User: A tyrosine lies on a strand of this target, a YCII-related domain-containing protein from Streptomyces, facing an 86-residue helical minibinder.

The target is: MRLVYVAMTCKAAKPVTDPEVVNSALRWADHEHGALEHARIHMSRTGACAVLFINSRAPADAQDYCRKLVIQALDGEPALAGWSLSECTPLPSL

The starting binder is: HEPLSEAERELLRRAARLSRQTGIDMEEMLRDAKEIVREFRRRGRFSEELLDALIKAFRPILRRAGVSEEDVDEFARRAREALGAA

Structure prediction before any mutation:
Amino acid sequence: MRLVYVAMTCKAAKPVTDPEVVNSALRWADHEHGALEHARIHMSRTGACAVLFINSRAPADAQDYCRKLVIQALDGEPALAGWSLSECTPLPSL
Amino acid sequence: HEPLSEAERELLRRAARLSRQTGIDMEEMLRDAKEIVREFRRRGRFSEELLDALIKAFRPILRRAGVSEEDVDEFARRAREALGAA
Repeated sequence: MRLVYVAMTCKAAKPVTDPEVVNSALRWADHEHGALEHARIHMSRTGACAVLFINSRAPADAQDYCRKLVIQALDGEPALAGWSLSECTPLPSL
Repeated sequence: HEPLSEAERELLRRAARLSRQTGIDMEEMLRDAKEIVREFRRRGRFSEELLDALIKAFRPILRRAGVSEEDVDEFARRAREALGAA
């Protein structure tokens, strides 16, 4: 199991506060691979951050996969318009 | 079971303050980080590299939320100490 820490930033005056919006967007973006085992999402005043749990179905570079996944999720969810990926930090493999 | 150490108590006080400042549930973030550390220890995979990665992930999150560099550094120092003892 590979873990990747990501952060997303939003400049909107009323950012999304429901982590399920972010979770659903990530699940939608992961539909081709089914590699996102779990996500622990924390909402903030300025966006969100998450720990993404990536299984072996993803490409070997989990950080690159998560970067693309988040960008696709943000592009695919209208409620997250104006959000951008601001951090993507890999953790050691389990 | 065992009572919280003074270091853990101080970290939680700072986390509560930062939560009010940022809107992030910093106490929940710390609980998740502790669970990650415990899982790595259980599997014999704990290392200082894990702590470095967790701290590296926390810093920019706090900076973008407007936390001063001094407070970011102090939180990072205390979080590293507490997570290392987990």

How do they meet?

Model: The binder's second and third helices lie across the target's strands and loops. Its A57, F58 and I61 gather around that tyrosine, Y5, while its D32 and E35 form salt bridges with target R40. Every structure and binding change here is computed, not observed. Each variant is compared with the template, the best design so far.

User: Binder I24, in a loop, touches target S44, and F40, on helix 2, rests against target P92, S93 and L94. What happens to binding with I24→K/F40→H?

Model: It likely drops sharply, and no reliable pose emerges. Both edits make a greasy side chain polar, so either could be responsible.

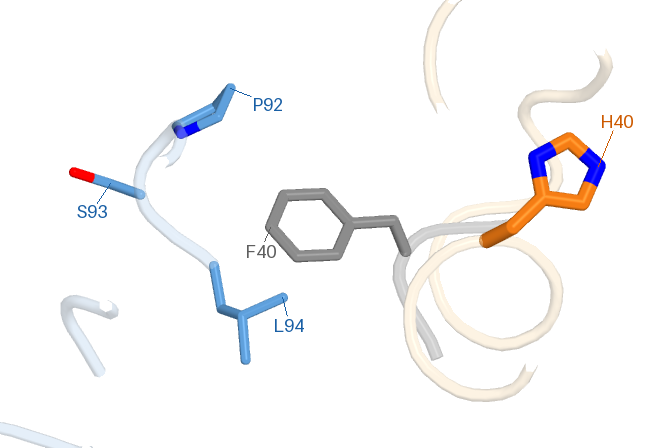
F40→H overlaid on the template's pose near target P92, S93 and L94, with the old side chain gray, the new orange and target residues blue. Throughout, dashed lines are the polar contacts of just the one model drawn; the text follows the consensus of the predictions, so the two can differ.

User: P60, on helix 3, touches target E87. Does I24→K/P60→T outperform the template?

Model: No, it is predicted to underperform badly, without a dependable pose. The recurring lysine is suspect, though never tested alone.

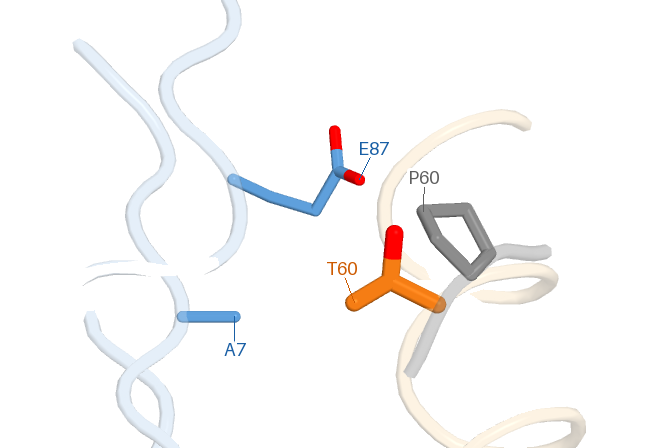
P60→T overlaid on the template's pose, with target A7 and E87.

User: E6, on helix 1, has no steady target contact. How does E6→P/P60→L stack up, again replacing the proline beside target E87?

Model: Far ahead in the predictions, so it becomes the template. P6 stays clear of the target, while L60 packs against target Y5. The pose shifts: binder I36 and F40 gain target F53, and D32 loses its hydrogen bond to target H42. Leucine suits both a helix and an aromatic neighbor, making it the likelier contributor.

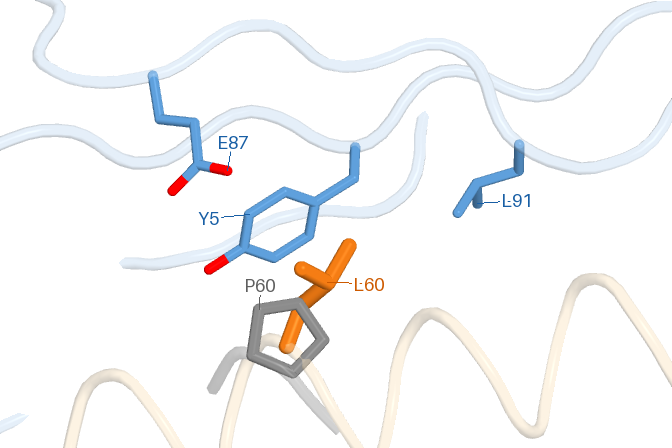
P60→L with the old binder overlaid on the new pose, showing target Y5, E87 and L91.

User: With I24 against target S44 and helix 3's A53 now against target P92, does I24→Q/A53→M do anything to binding?

Model: Yes, it greatly weakens predicted binding and leaves the pose uncertain. Position 24 may need a nonpolar side chain, or methionine may crowd a space that fits alanine.

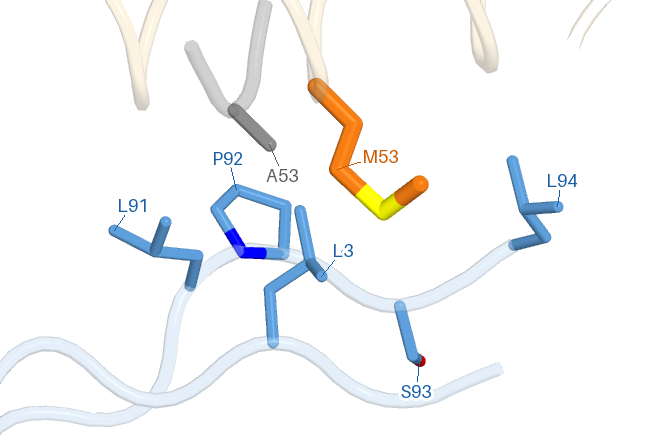
A53→M with target L3, L91, P92, S93 and L94.

User: K56, on helix 3, lies along target L91 and P92, and L60 meets target Y5. K56→E/L60→A would impair recognition. True?

Model: True, modelled recognition is severely impaired, with no trustworthy pose. Alanine probably cannot cover the tyrosine as leucine does, though the charge reversal may also matter.

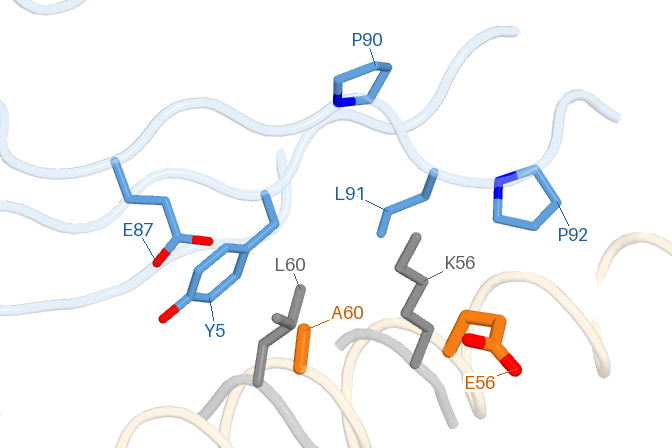
K56→E/L60→A with target Y5, E87, P90, L91 and P92.

User: Helix 3's E49 touches target L94, near K56 on target L91 and P92. Does E49→Y/K56→F leave binding unchanged?

Model: No, predicted binding falls steeply and no clear pose forms. The target's loop is nonpolar here, but two rigid rings may fit it less well than flexible chains.

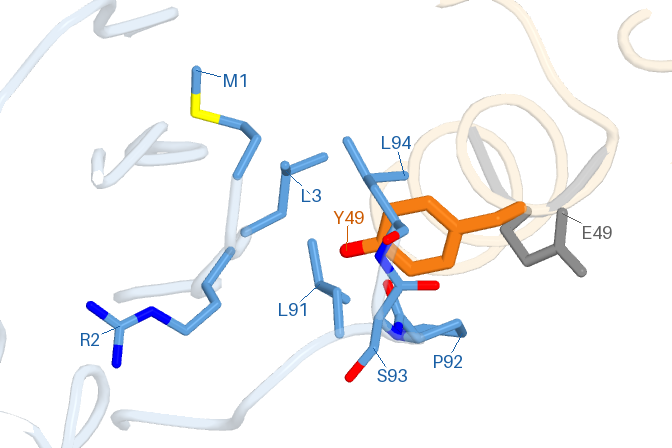
E49→Y overlaid on the template's pose, with target M1 to L3 and L91 to L94.

User: F40 now contacts target F53 and L94, and helix 3's D52 contacts target P92. What happens with F40→M/D52→E?

Model: Binding likely goes far down, and the pose is unresolved. Both edits look mild, but neither methionine nor the earlier histidine reproduces phenylalanine's broad nonpolar ring. The longer acid could also interfere.

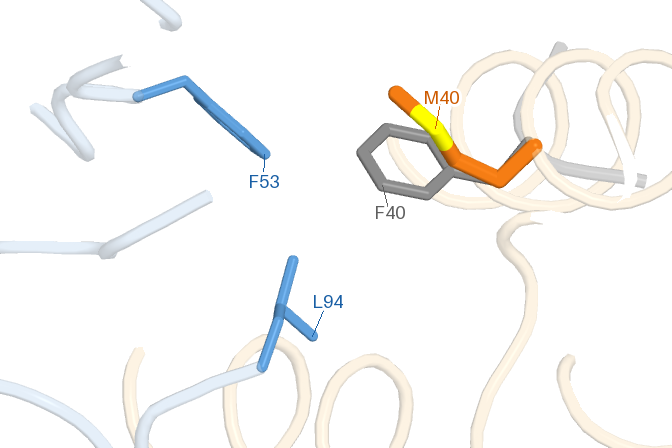
F40→M with target F53 and L94.

User: G23, in the binder's loop, grazes target M43 and R45, while D52 touches target P92. Does G23→W/D52→G outperform the template?

Model: No, it is expected to do much worse, with no convincing pose. Tryptophan may strain the loop, and glycine may loosen helix 3.

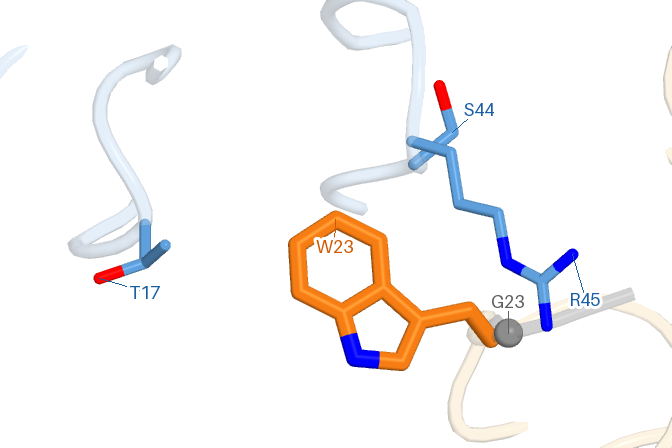
G23→W with target T17, S44 and R45.

User: Helix 1's Q21 brushes target R45, and helix 2's D32 forms a salt bridge with target R40. How does Q21→Y/D32→E stack up?

Model: Far behind, the predictions say, and without a settled pose. Glutamate keeps the charge, but its extra length may misplace it. The tyrosine's share is unknown.

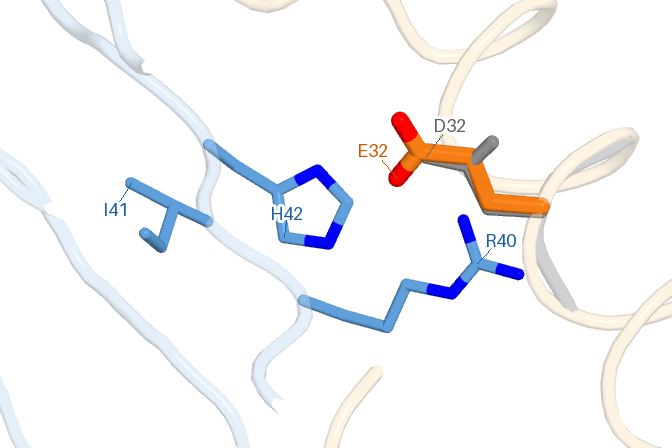
D32→E with target R40, I41 and H42.

User: Like Q21 at target R45, helix 3's L54 makes only glancing contact, with target F53. Does Q21→F/L54→M do anything?

Model: Not really, it is predicted to be neutral, so the template stays. F21 makes a backbone hydrogen bond with target R45, and M54 skims target L3, V51 and F53. Since a ring is tolerated at 21, D32→E looks the likelier cause of the previous loss.

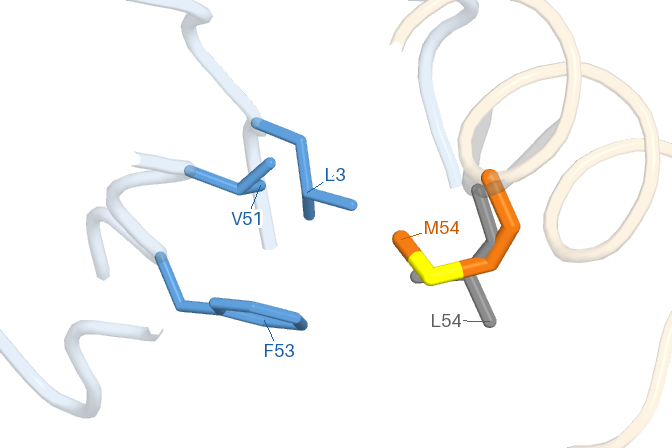
L54→M with target L3, V51 and F53.

User: Helix 2's R43 forms a salt bridge with target E37, and K56 rests on target L91 and P92. R43→F/K56→R would impair recognition. True?

Model: Not true; computed recognition stays about steady, and the template stands. F43 has no lasting target contact, suggesting that this bridge is dispensable. R56 keeps both contacts, probably because its long stem resembles lysine's.

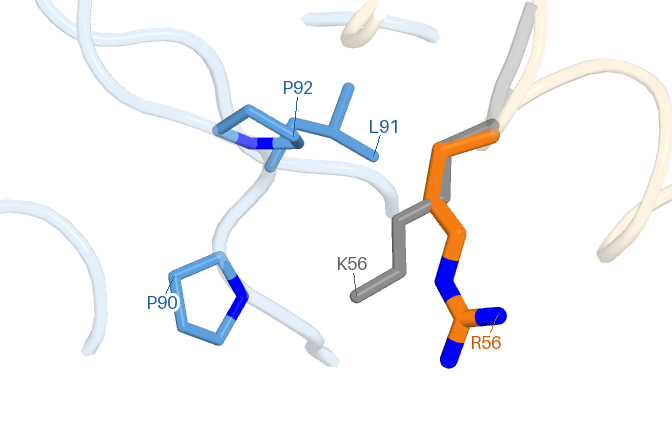
K56→R with target P90, L91 and P92.

User: Does D32→A/K56→A, trimming the side chains that meet target R40 and target L91 and P92, leave binding unchanged?

Model: No, modelled binding plunges and the pose becomes unreliable. Alanine can neither pair with arginine nor reach far along the loop, and either loss might suffice.

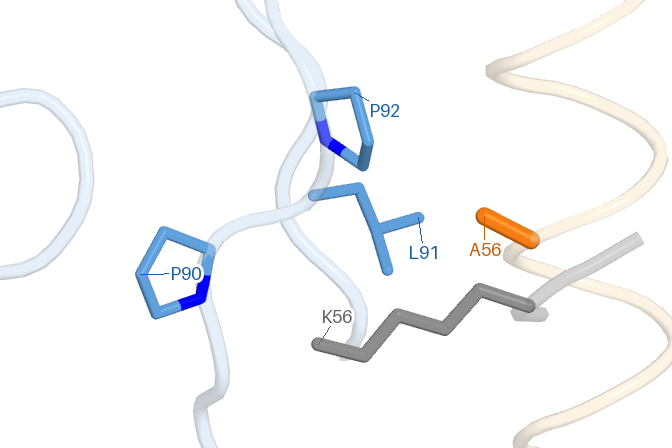
K56→A with target P90, L91 and P92.

User: On helix 3, L50 touches target L94 and D52 touches target P92. What happens with L50→I/D52→L?

Model: Binding likely declines heavily, with no firm pose. Isoleucine's branching near the backbone may disturb the helix. Every variant replacing D52 also fares poorly, though its contact with proline doesn't explain why aspartate would matter.

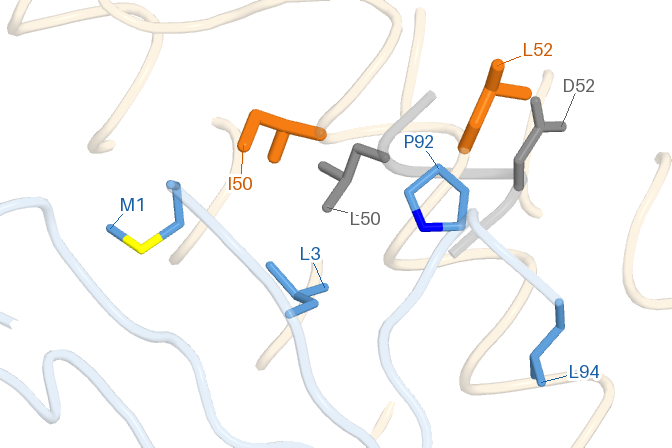
L50→I/D52→L with target M1, L3, P92 and L94.

User: K56 meets target L91 and P92, and I61, further along helix 3, meets target Y5 and C49. Does K56→Q/I61→T outperform the template?

Model: Yes, it is predicted to outperform it, and both edits carry forward. Q56 keeps the loop contacts, so positive charge seems unnecessary there. T61 still touches target C49 and hydrogen-bonds to Y5, while binder A57 gains contact with that tyrosine. Threonine's hydroxyl plausibly gives the tyrosine a polar partner, though neither edit is isolated.

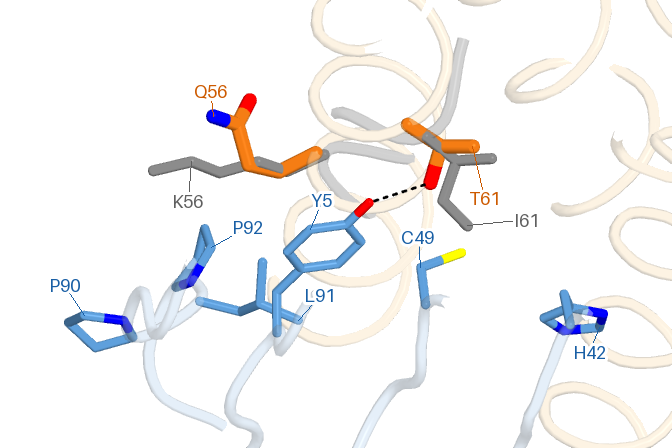
K56→Q/I61→T with target Y5, H42, C49, P90, L91 and P92.

User: R20 and T22, on helix 1, each make a backbone hydrogen bond with target R45. How does R20→E/T22→V stack up?

Model: Ahead on predicted binding, making it the new template. E20 only grazes target R45, V22 has no steady contact, and binder D32 gains packing against target R40. With both hydrogen bonds gone, the contacts hardly explain the gain. Swapping a positive charge for a negative one near the target's arginine may help.

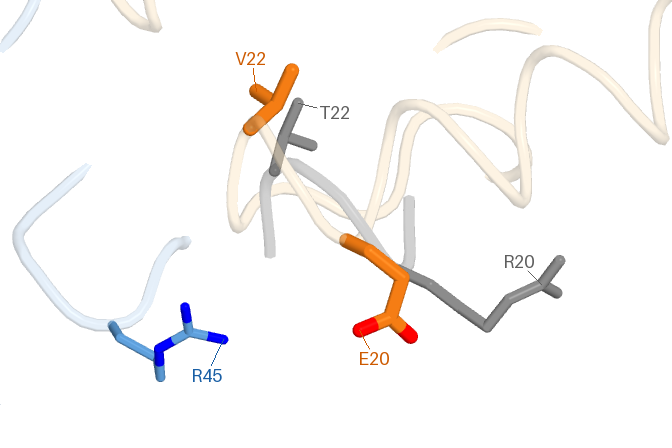
R20→E/T22→V with target R45.

User: Helix 2's I36 packs against target R40 and F53, and L60 against target Y5 and T89. Does I36→L/L60→G do anything to binding?

Model: Yes, it weakens predicted binding greatly. L36 touches target L3 and F53, but G60 has no steady contact. The pose shifts, and binder F40 loses target F53. As with alanine, removing leucine's bulk beside the tyrosine probably costs support, though L36 may contribute.

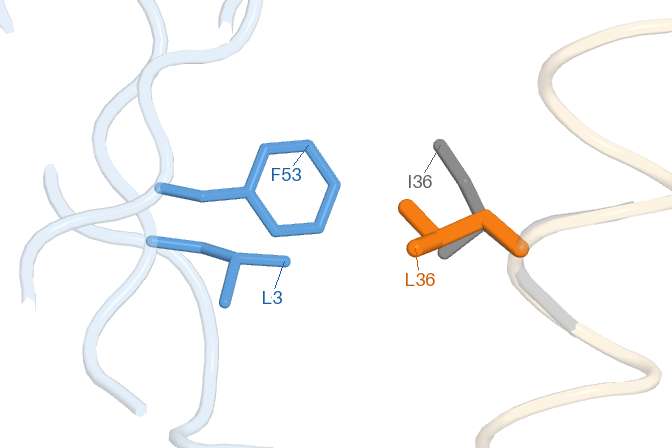
I36→L with the old binder overlaid on the new pose, showing target L3 and F53.

User: Which design is best overall?

Model: The one carrying E6→P/R20→E/T22→V/K56→Q/P60→L/I61→T. It is predicted to bind far better than the start, with a confidently modelled interface.

Its sequence is: HEPLSPAERELLRRAARLSEQVGIDMEEMLRDAKEIVREFRRRGRFSEELLDALIQAFRLTLRRAGVSEEDVDEFARRAREALGAA

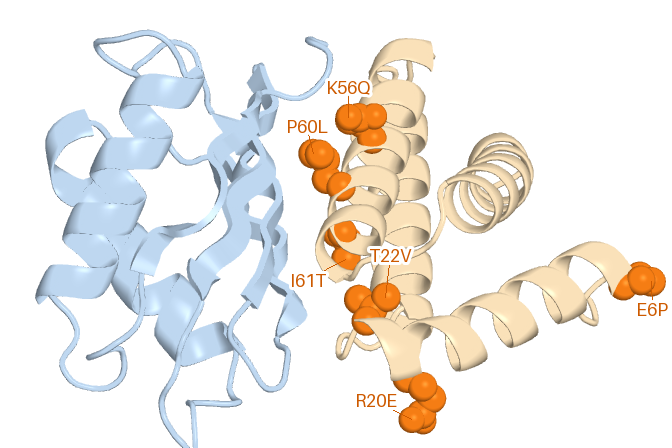
The final complex, target pale blue and binder pale orange, with side chains that differ from the start as orange spheres.

User: What does this target want from a binder?

Model: The predictions favor surrounding target Y5 with binder A57, a sizeable nonpolar L60 and a hydrogen-bonding T61. Binder R64 joins them and forms a salt bridge with target E87. On helix 2, they favor the short acid D32 against target R40, with nonpolar I36 and F40 on target F53.

Along the target's L91 to L94 loop, the favored design keeps E49, L50, D52 and a small A53, with glutamine at 56, where lysine and arginine also fit. Binder positions 21, 43 and 54 appear more forgiving.

The predictions argue against polar replacements for I24, small residues at 60, alanine, glutamate or phenylalanine at 56, and even mild changes to D32 or F40. Because every edit comes paired with another, these preferences remain inferences.